Q: The target is Gar1, an H/ACA RNA-protein complex protein from Caldisphaera: MYNKKGEVLLPVPSNKKLELLGKPRNIIFNYILVNIENKGLKLKINSNVYDSKFNLIGKISDIIGNVNKPYAVVKLSKDKINMNDVFFVEVKRYWNRYHKR
The starting design is a 94-residue minibinder: MLEEGEKVKKKFENLDVKDKEEKKKLIKLLEDFMKKLKEFAKENDKEDYLPDIKFFAYSIRDVIEEIKDDEEFKKEILELIDGLLKLIKEDLNQ

Predicted structure:
Amino acid sequence: MYNKKGEVLLPVPSNKKLELLGKPRNIIFNYILVNIENKGLKLKINSNVYDSKFNLIGKISDIIGNVNKPYAVVKLSKDKINMNDVFFVEVKRYWNRYHKR
Amino acid sequence: MLEEGEKVKKKFENLDVKDKEEKKKLIKLLEDFMKKLKEFAKENDKEDYLPDIKFFAYSIRDVIEEIKDDEEFKKEILELIDGLLKLIKEDLNQ
Repeated sequence: MYNKKGEVLLPVPSNKKLELLGKPRNIIFNYILVNIENKGLKLKINSNVYDSKFNLIGKISDIIGNVNKPYAVVKLSKDKINMNDVFFVEVKRYWNRYHKR
Repeated sequence: MLEEGEKVKKKFENLDVKDKEEKKKLIKLLEDFMKKLKEFAKENDKEDYLPDIKFFAYSIRDVIEEIKDDEEFKKEILELIDGLLKLIKEDLNQ
């Protein structure tokens, strides 16, 4: 969700932004498997994951599947998850300008 | 494959939750079944389901590490096995 200027409305640090992750595929216990629907997304383990209302729901635990069809495993920090929702993941802006060695 | 999974489920249904050695033995049996299921999916050109199978394997580790209530442990494992049986019945066919 963005304001009229296209900025993220959440209290996210200025060096971070939210990118589309995708829709949930399956949930078991404290883990949820998420289809990665953002082609070209560079996921990092432990990145924060948010629901469509931009509430924190958990963190990236693993990335599985093949390079052409990857999936994200998210370890949930909440008990209730809407399986019809769409999730977003926090990424660092400097991936767009500066690459860590 | 379905018949093998049903046998594993019945062994977990009969688990004495206070018997730690039986729990370890049955978890190993389930892990061995999951390995066979992964190989079965590959042999039947069902590699699209390998992420689901690996995801079920993650759930076993979480149950072992985070659930201290033995009856909740048994419940969560049985629900995982039910998910695997549904996957086999509907998508992988035996």
How does it sit on the target?

A: Every structure and outcome here is computed, with effects drawn from comparing predicted interfaces rather than from measurement. The binder's third helix lies across the target's strands. Its Phe55 nestles among target Ile27, Ile28, Tyr31, Leu33 and their neighbours, with Phe56 and Tyr58 alongside. Binder Asp48, Asp52 and Glu66 form salt bridges to target Lys69, Arg25 and Lys75 respectively, and the fourth helix reaches target Phe29 in a loop.

Q: Would Asp48Ser, Pro51Val and Asp52Met disrupt binding?

A: Yes, predicted binding weakens. These third-helix substitutions remove the charges paired with target Lys69 and Arg25, and the proline resting on target Ile64 and Tyr71. Lost charge pairing is a plausible cause, but the variant cannot be placed reliably.

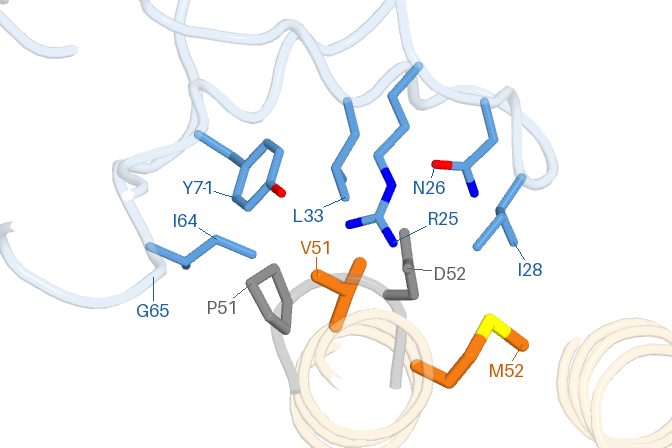
Pro51Val and Asp52Met, with old side chains gray, new ones orange, and target residues including Arg25, Ile64 and Tyr71 blue. Throughout, dashed lines are the polar contacts of just the one model drawn; the text goes by what most predictions agree on, which may be fewer bonds.

Q: Is a variant with Tyr58Phe, Asp62Gly and Glu66Lys likely to gain or lose affinity?

A: It is predicted to lose affinity, and its placement is uncertain. Phe58 lacks the hydroxyl that bonds to target Asp62, Gly62 has no side chain for target Phe29 and Tyr31, and Lys66 reverses the charge facing target Lys75. Any of these could contribute.

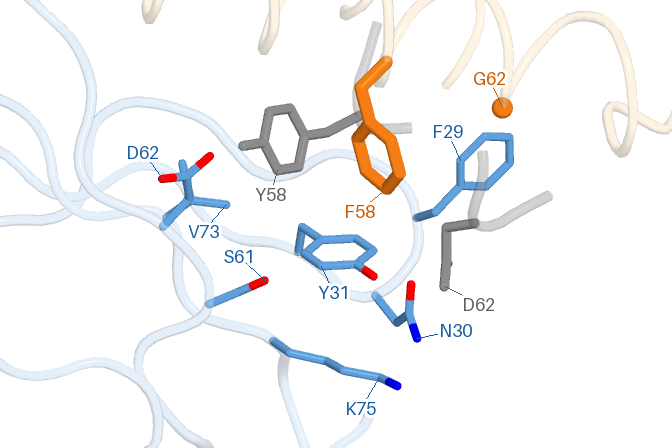
Tyr58Phe and Asp62Gly near target Phe29, Tyr31 and Asp62.

Q: How does Glu76Lys affect the thermodynamic favourability of binding?

A: Computed favourability rises greatly, making this the baseline, the design that new substitutions build on. Both side chains lie against target Phe29 from the fourth helix. Binder Glu79 now joins that contact, while Lys54 leaves target Ile64 and Glu66 loses its bridge to target Lys75. These shifts do not readily explain so large a gain.

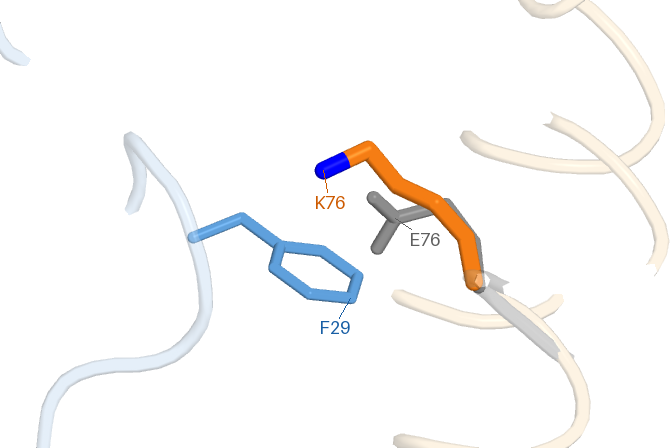
Glu76Lys beside target Phe29, with the old binder laid onto the new pose.

Q: If we swap in Asp52Trp, Phe56Ile and Asp62Glu, does the binder hold on differently?

A: Yes, its predicted hold is far weaker, with no dependable arrangement. A bulky neutral ring replaces the partner of target Arg25, the aromatic contact with target Ile28 goes, and the acid bonded to target Tyr31 lengthens. Their effects cannot be separated.

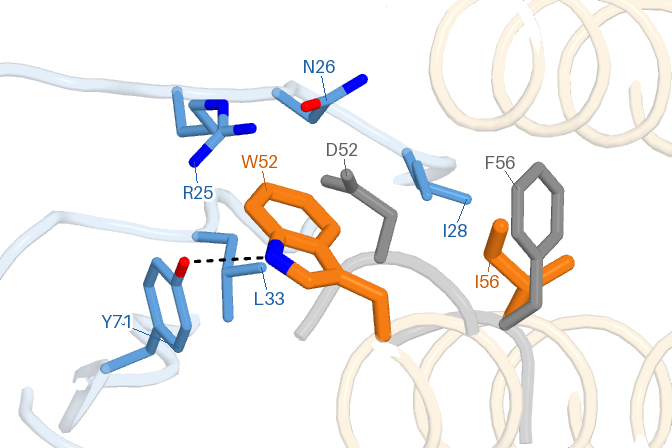
Asp52Trp and Phe56Ile near target Arg25 and Ile28.

Q: Would Asp52Tyr, Val63Leu and Leu80Lys disrupt binding?

A: Yes, severely in the prediction, which leaves the new contacts unresolved. Tyrosine cannot keep the salt bridge to target Arg25. In the baseline, Val63 grazes target Phe29 and Leu80 rests against it, so a charge at 80 may spoil a hydrophobic contact.

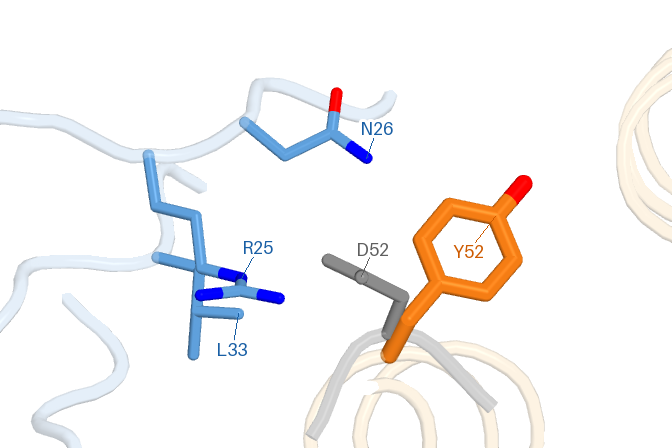
Asp52Tyr near target Arg25, Asn26 and Leu33, with the variant laid onto the earlier pose.

Q: Should Phe55Trp, Phe56Lys and Leu80Thr raise or lower affinity?

A: A large drop is predicted, and no clear binding position emerges. Tryptophan may crowd the central patch around target Tyr31 and Leu33, while lysine and threonine offer more polar surfaces to target Ile28 and Phe29.

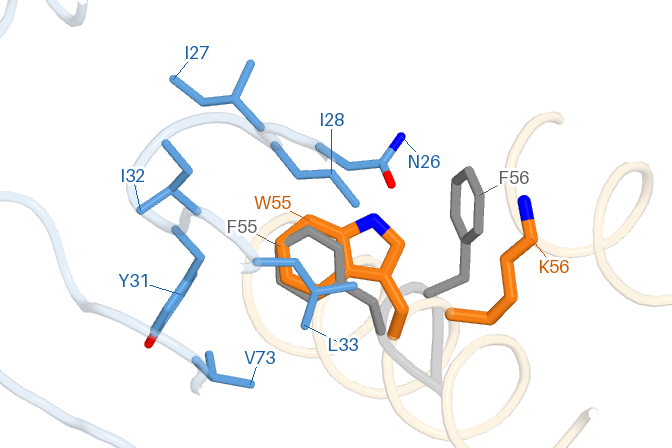
Phe55Trp and Phe56Lys near target Ile28, Tyr31 and Leu33.

Q: What do Asp52Leu, Ser59Glu and Glu79Pro do to the favourability of binding?

A: Computed favourability falls sharply, and the binder shifts. Leu52 touches target Arg25 and Tyr71 but makes no salt bridge. Position 59 exchanges its contact with target Ile28 for a glancing one with Phe29. Pro79 loses hold of target Phe29 and may distort the fourth helix.

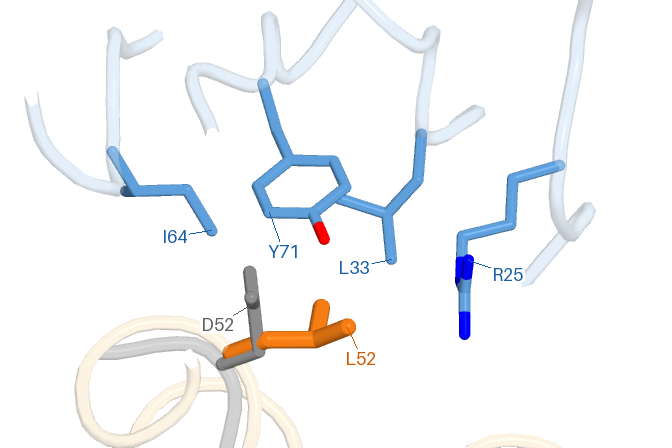
Asp52Leu near target Arg25 and Tyr71, with the old binder laid onto the new pose.

Q: With Phe55Leu, Tyr58Lys and Lys76Glu, does the binder hold on differently?

A: Yes, its modelled hold weakens. Leu55 covers less of the central patch, and Lys58 keeps only target Tyr31. Glu76 hardly reaches target Phe29, which binder Glu79 and Leu80 also leave. Undoing the favourable Glu76Lys probably contributes.

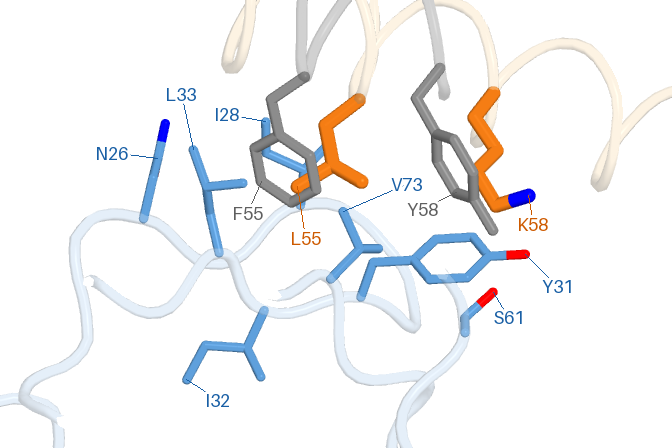
Phe55Leu and Tyr58Lys near target Tyr31, Leu33 and Val73.

Q: Would Phe56Tyr disrupt binding?

A: No, predicted binding looks undisturbed, and the baseline stays. Either ring leans on target Ile28, suggesting room for the hydroxyl. Binder Asp52 gains a hydrogen bond to target Asn26 without evident benefit.

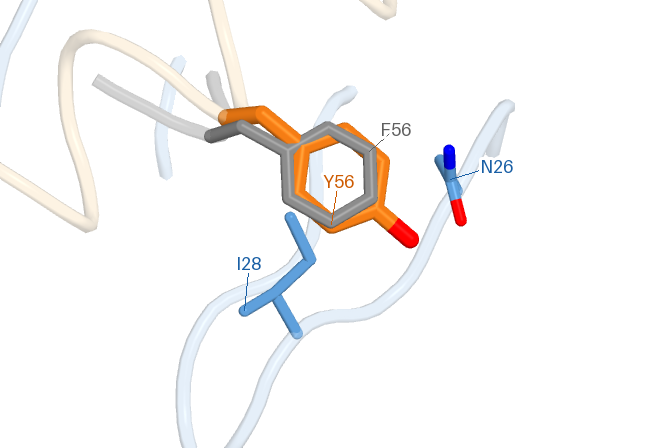
Phe56Tyr beside target Asn26 and Ile28.

Q: Is affinity likely to rise or fall with Asp48Leu, Phe55Leu and Phe56Leu?

A: It is predicted to fall. Leu48 keeps the backbone hydrogen bond to target Arg25, Leu55 loses target Asn26 and Ile27, and Leu56 still meets target Ile28, though binder Ser59 no longer does. Removing two neighbouring rings may thin the packing.

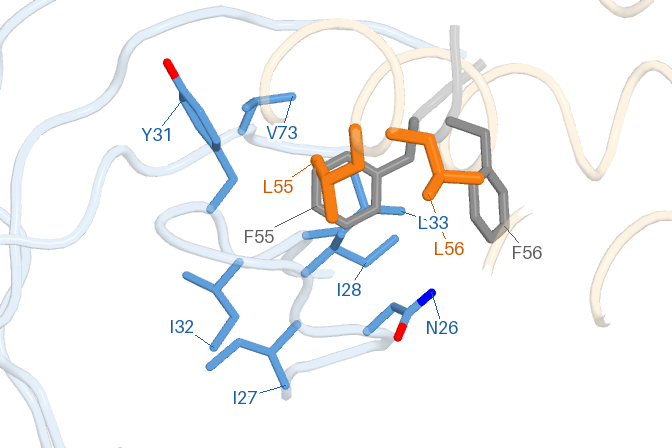
Phe55Leu and Phe56Leu near target Asn26, Ile27 and Ile28.

Q: How does Phe56Leu alone affect the favourability of binding?

A: Computed favourability goes down. Leucine still touches target Ile28, so the contacts do not explain the loss. Since tyrosine is tolerated, a broad, flat ring may cover that isoleucine better than a branched chain does.

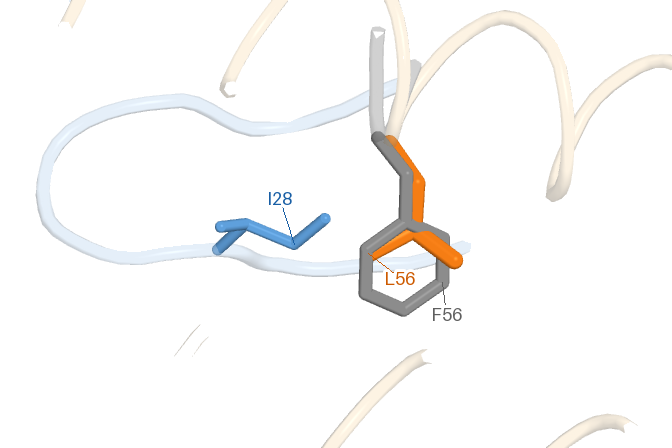
Phe56Leu beside target Ile28.

Q: If we swap in Phe55Leu, Leu80Ile and Asn93Leu, does the hold change?

A: Yes, the binder is predicted to hold on better, and all three substitutions enter the baseline. Leu55 covers less but keeps target Ile28, Tyr31, Leu33 and Val73. Ile80 stays on target Phe29, and position 93 has no lasting target contact before or after.

Binder Asp48 gains a salt bridge to target Lys69, Pro51 reaches target Leu33, and Asp52 bonds to target Asn26, although Ser59 and Lys76 lose contacts. The helix may be seated better, but no single substitution can take the credit.

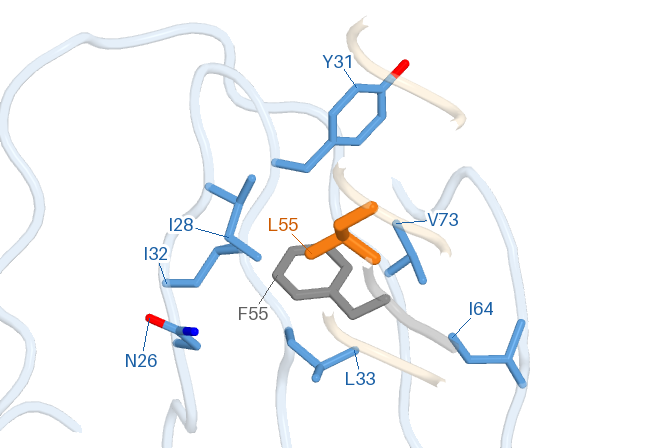
Phe55Leu among target Ile28, Tyr31, Leu33 and Val73.

Q: Would Asp52Asn, Lys54Ile and Tyr58Lys disrupt binding?

A: No, modelled binding is about the same, so the baseline stays. Asn52 replaces the salt bridge to target Arg25 with a hydrogen bond, and Ile54 keeps target Ile64. Lys58 lies along target Tyr31 and Val73 as tyrosine does, turning the hydrogen bond with target Asp62 into a salt bridge. Each seems to preserve much of its predecessor's role.

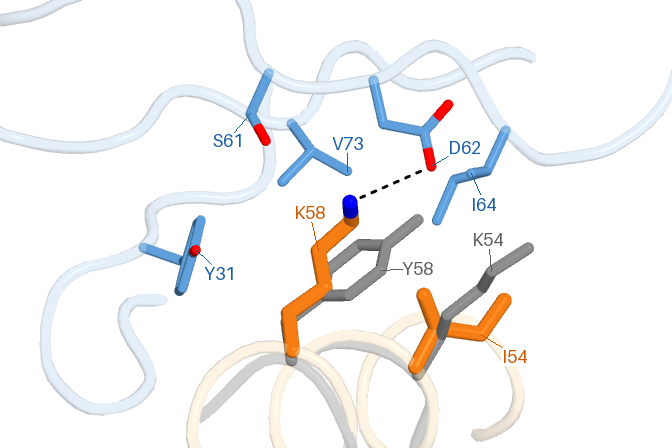
Tyr58Lys and Lys54Ile near target Tyr31, Asp62 and Ile64.

Q: Is a variant with Pro51Lys, Lys54Val and Phe56Tyr likely to gain or lose affinity?

A: A large loss is expected. Lys51 brings a charge against target Leu33, Ile64 and Tyr71, Val54 scarcely reaches that Ile64, and binder Asp48 trades target Lys69 for Arg25. Tyr56 keeps its contacts and is neutral in an earlier trial, so suspicion falls on the other two.

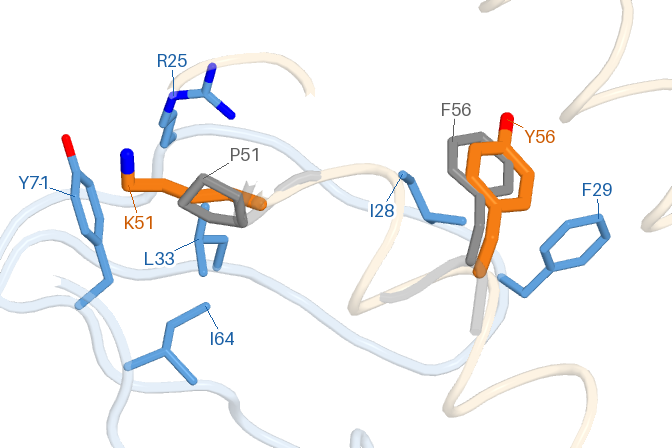
Pro51Lys and Phe56Tyr near target Ile28, Leu33 and Tyr71.

Q: How is the favourability of binding affected by Tyr49Phe, Leu55Phe and Phe56Leu?

A: It drops steeply in the prediction. Position 49 only brushes target Arg25 either way. Phe55 regains its broad contacts, but Leu56 loses target Phe29 and nearly loses Ile28, while binder Asp48 and Pro51 leave target Lys69 and Leu33. Wider coverage at 55 apparently cannot compensate.

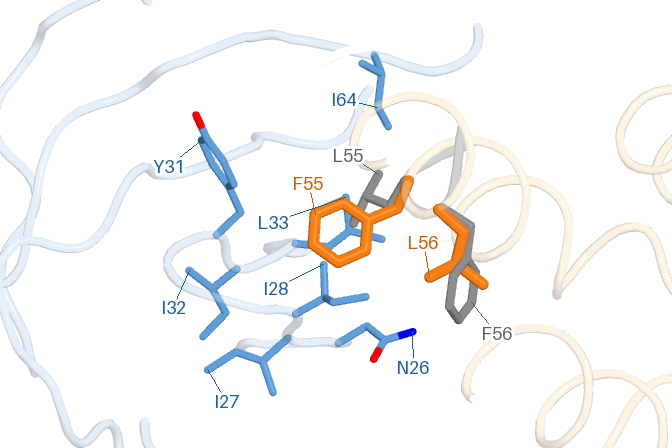
Leu55Phe and Phe56Leu near target Ile28, Tyr31 and Leu33, with the old binder laid onto the new pose.

Q: Does the binder hold on differently with Asp52Asn, Asp62Asn and Glu79Ala?

A: Yes, its predicted hold is much weaker, and its position is unclear. Three acids go: the partners of target Arg25 and Lys75, and one skimming target Phe29. Asn52 is tolerated in another combination, so the other substitutions or the combined loss of charge may be responsible.

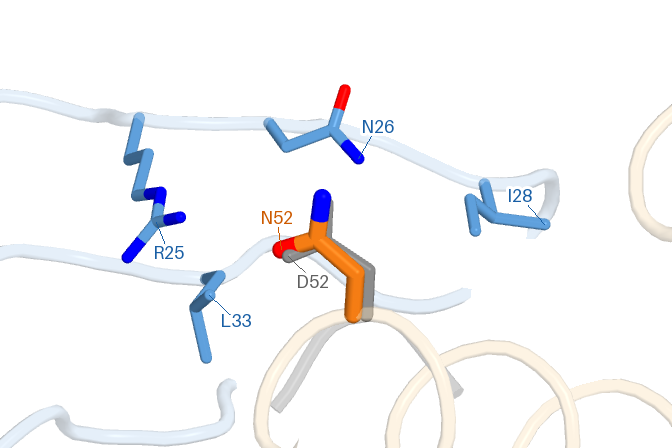
Asp52Asn near target Arg25 and Asn26.

Q: Would Phe56Tyr alone disrupt binding on this baseline?

A: No, computed binding is essentially unchanged, and Phe56 stays. Both rings span target Ile28 and Phe29, which suggests that the ring matters and the hydroxyl adds little.

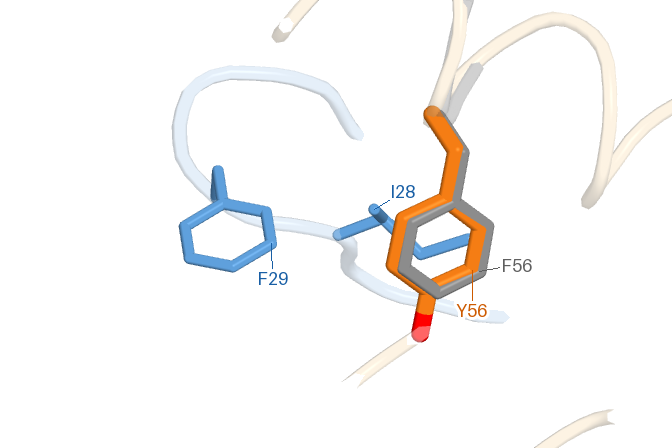
Phe56Tyr beside target Ile28 and Phe29.

Q: Should affinity rise or fall with Tyr49Leu, Phe56Ile and Glu66Asp?

A: It is predicted to fall greatly. Position 49 remains at the fringe of target Arg25. Ile56 keeps target Ile28 but loses Phe29, and Asp66 no longer bridges to target Lys75, plausibly because aspartate is one carbon shorter than glutamate.

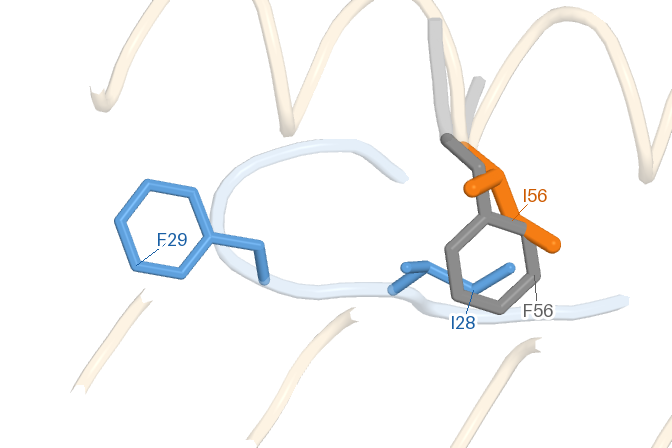
Phe56Ile beside target Ile28 and Phe29.

Q: What happens to the favourability of binding with Gly5Ala, Asp62Ser and Leu87Phe?

A: Computed favourability goes up, and all three join the baseline. Ser62 gives up bonds to target Tyr31 and Lys75, instead touching Phe29 and hydrogen bonding to Asn30 in the target's loop. Binder Leu55 gains target Asn26, Ile27 and Ile32 while losing Val73. Positions 5 and 87 have no persistent target contact, but alanine may steady the first helix and phenylalanine may alter internal packing, so the gain cannot be assigned to serine alone.

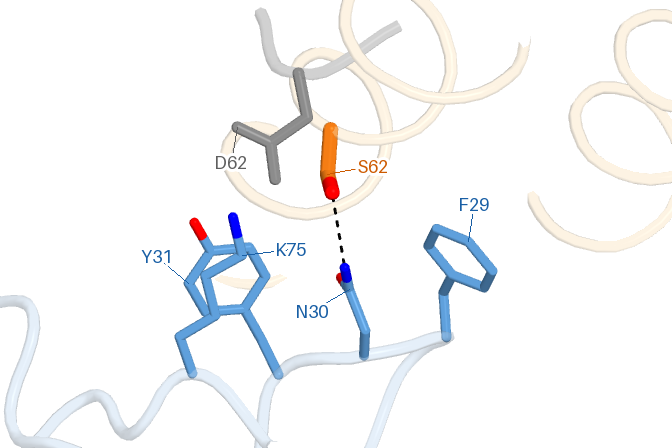
Asp62Ser near target Phe29, Asn30, Tyr31 and Lys75.

Q: Which design is best overall?

A: The one carrying Gly5Ala, Phe55Leu, Asp62Ser, Glu76Lys, Leu80Ile, Leu87Phe and Asn93Leu. Its interface is confidently modelled, and its predicted binding is far better than the starting design's.
Its sequence is: MLEEAEKVKKKFENLDVKDKEEKKKLIKLLEDFMKKLKEFAKENDKEDYLPDIKLFAYSIRSVIEEIKDDEEFKKKILEIIDGLLKFIKEDLLQ

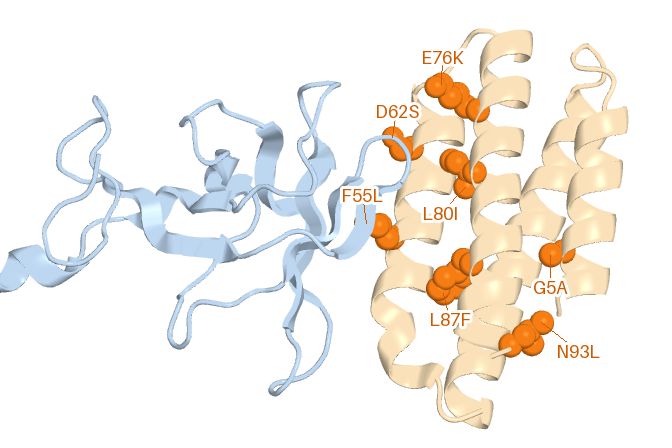
The final complex, with the target pale blue, the binder pale orange, and side chains that differ from the start as orange spheres.

Q: What does this target want from a binder?

A: The predictions favour a helix with a hydrophobic centre and polar edges. Binder position 55 covers the patch around target Ile28, Tyr31 and Leu33 with leucine or phenylalanine, depending on context. Position 56 prefers an aromatic ring against target Ile28, Pro51 fits by target Leu33 and Tyr71, and position 58 suits a long side chain that can bond to target Asp62.

At the edges, the favoured design pairs Asp48, Asp52 and Glu66 with target Lys69, Arg25 and Lys75. Its Ser62, Val63, Ile67 and Lys76 surround target Phe29, with lysine over glutamate at 76 the one gain traced to a single substitution.

The predictions argue against leucine at 56. Less certainly, because the substitutions come in groups, they also disfavour bulky neutral residues at 52, lysine at 51, polar residues at 80, a shortened or reversed charge at 66, proline within the fourth helix, and removing several acids at once.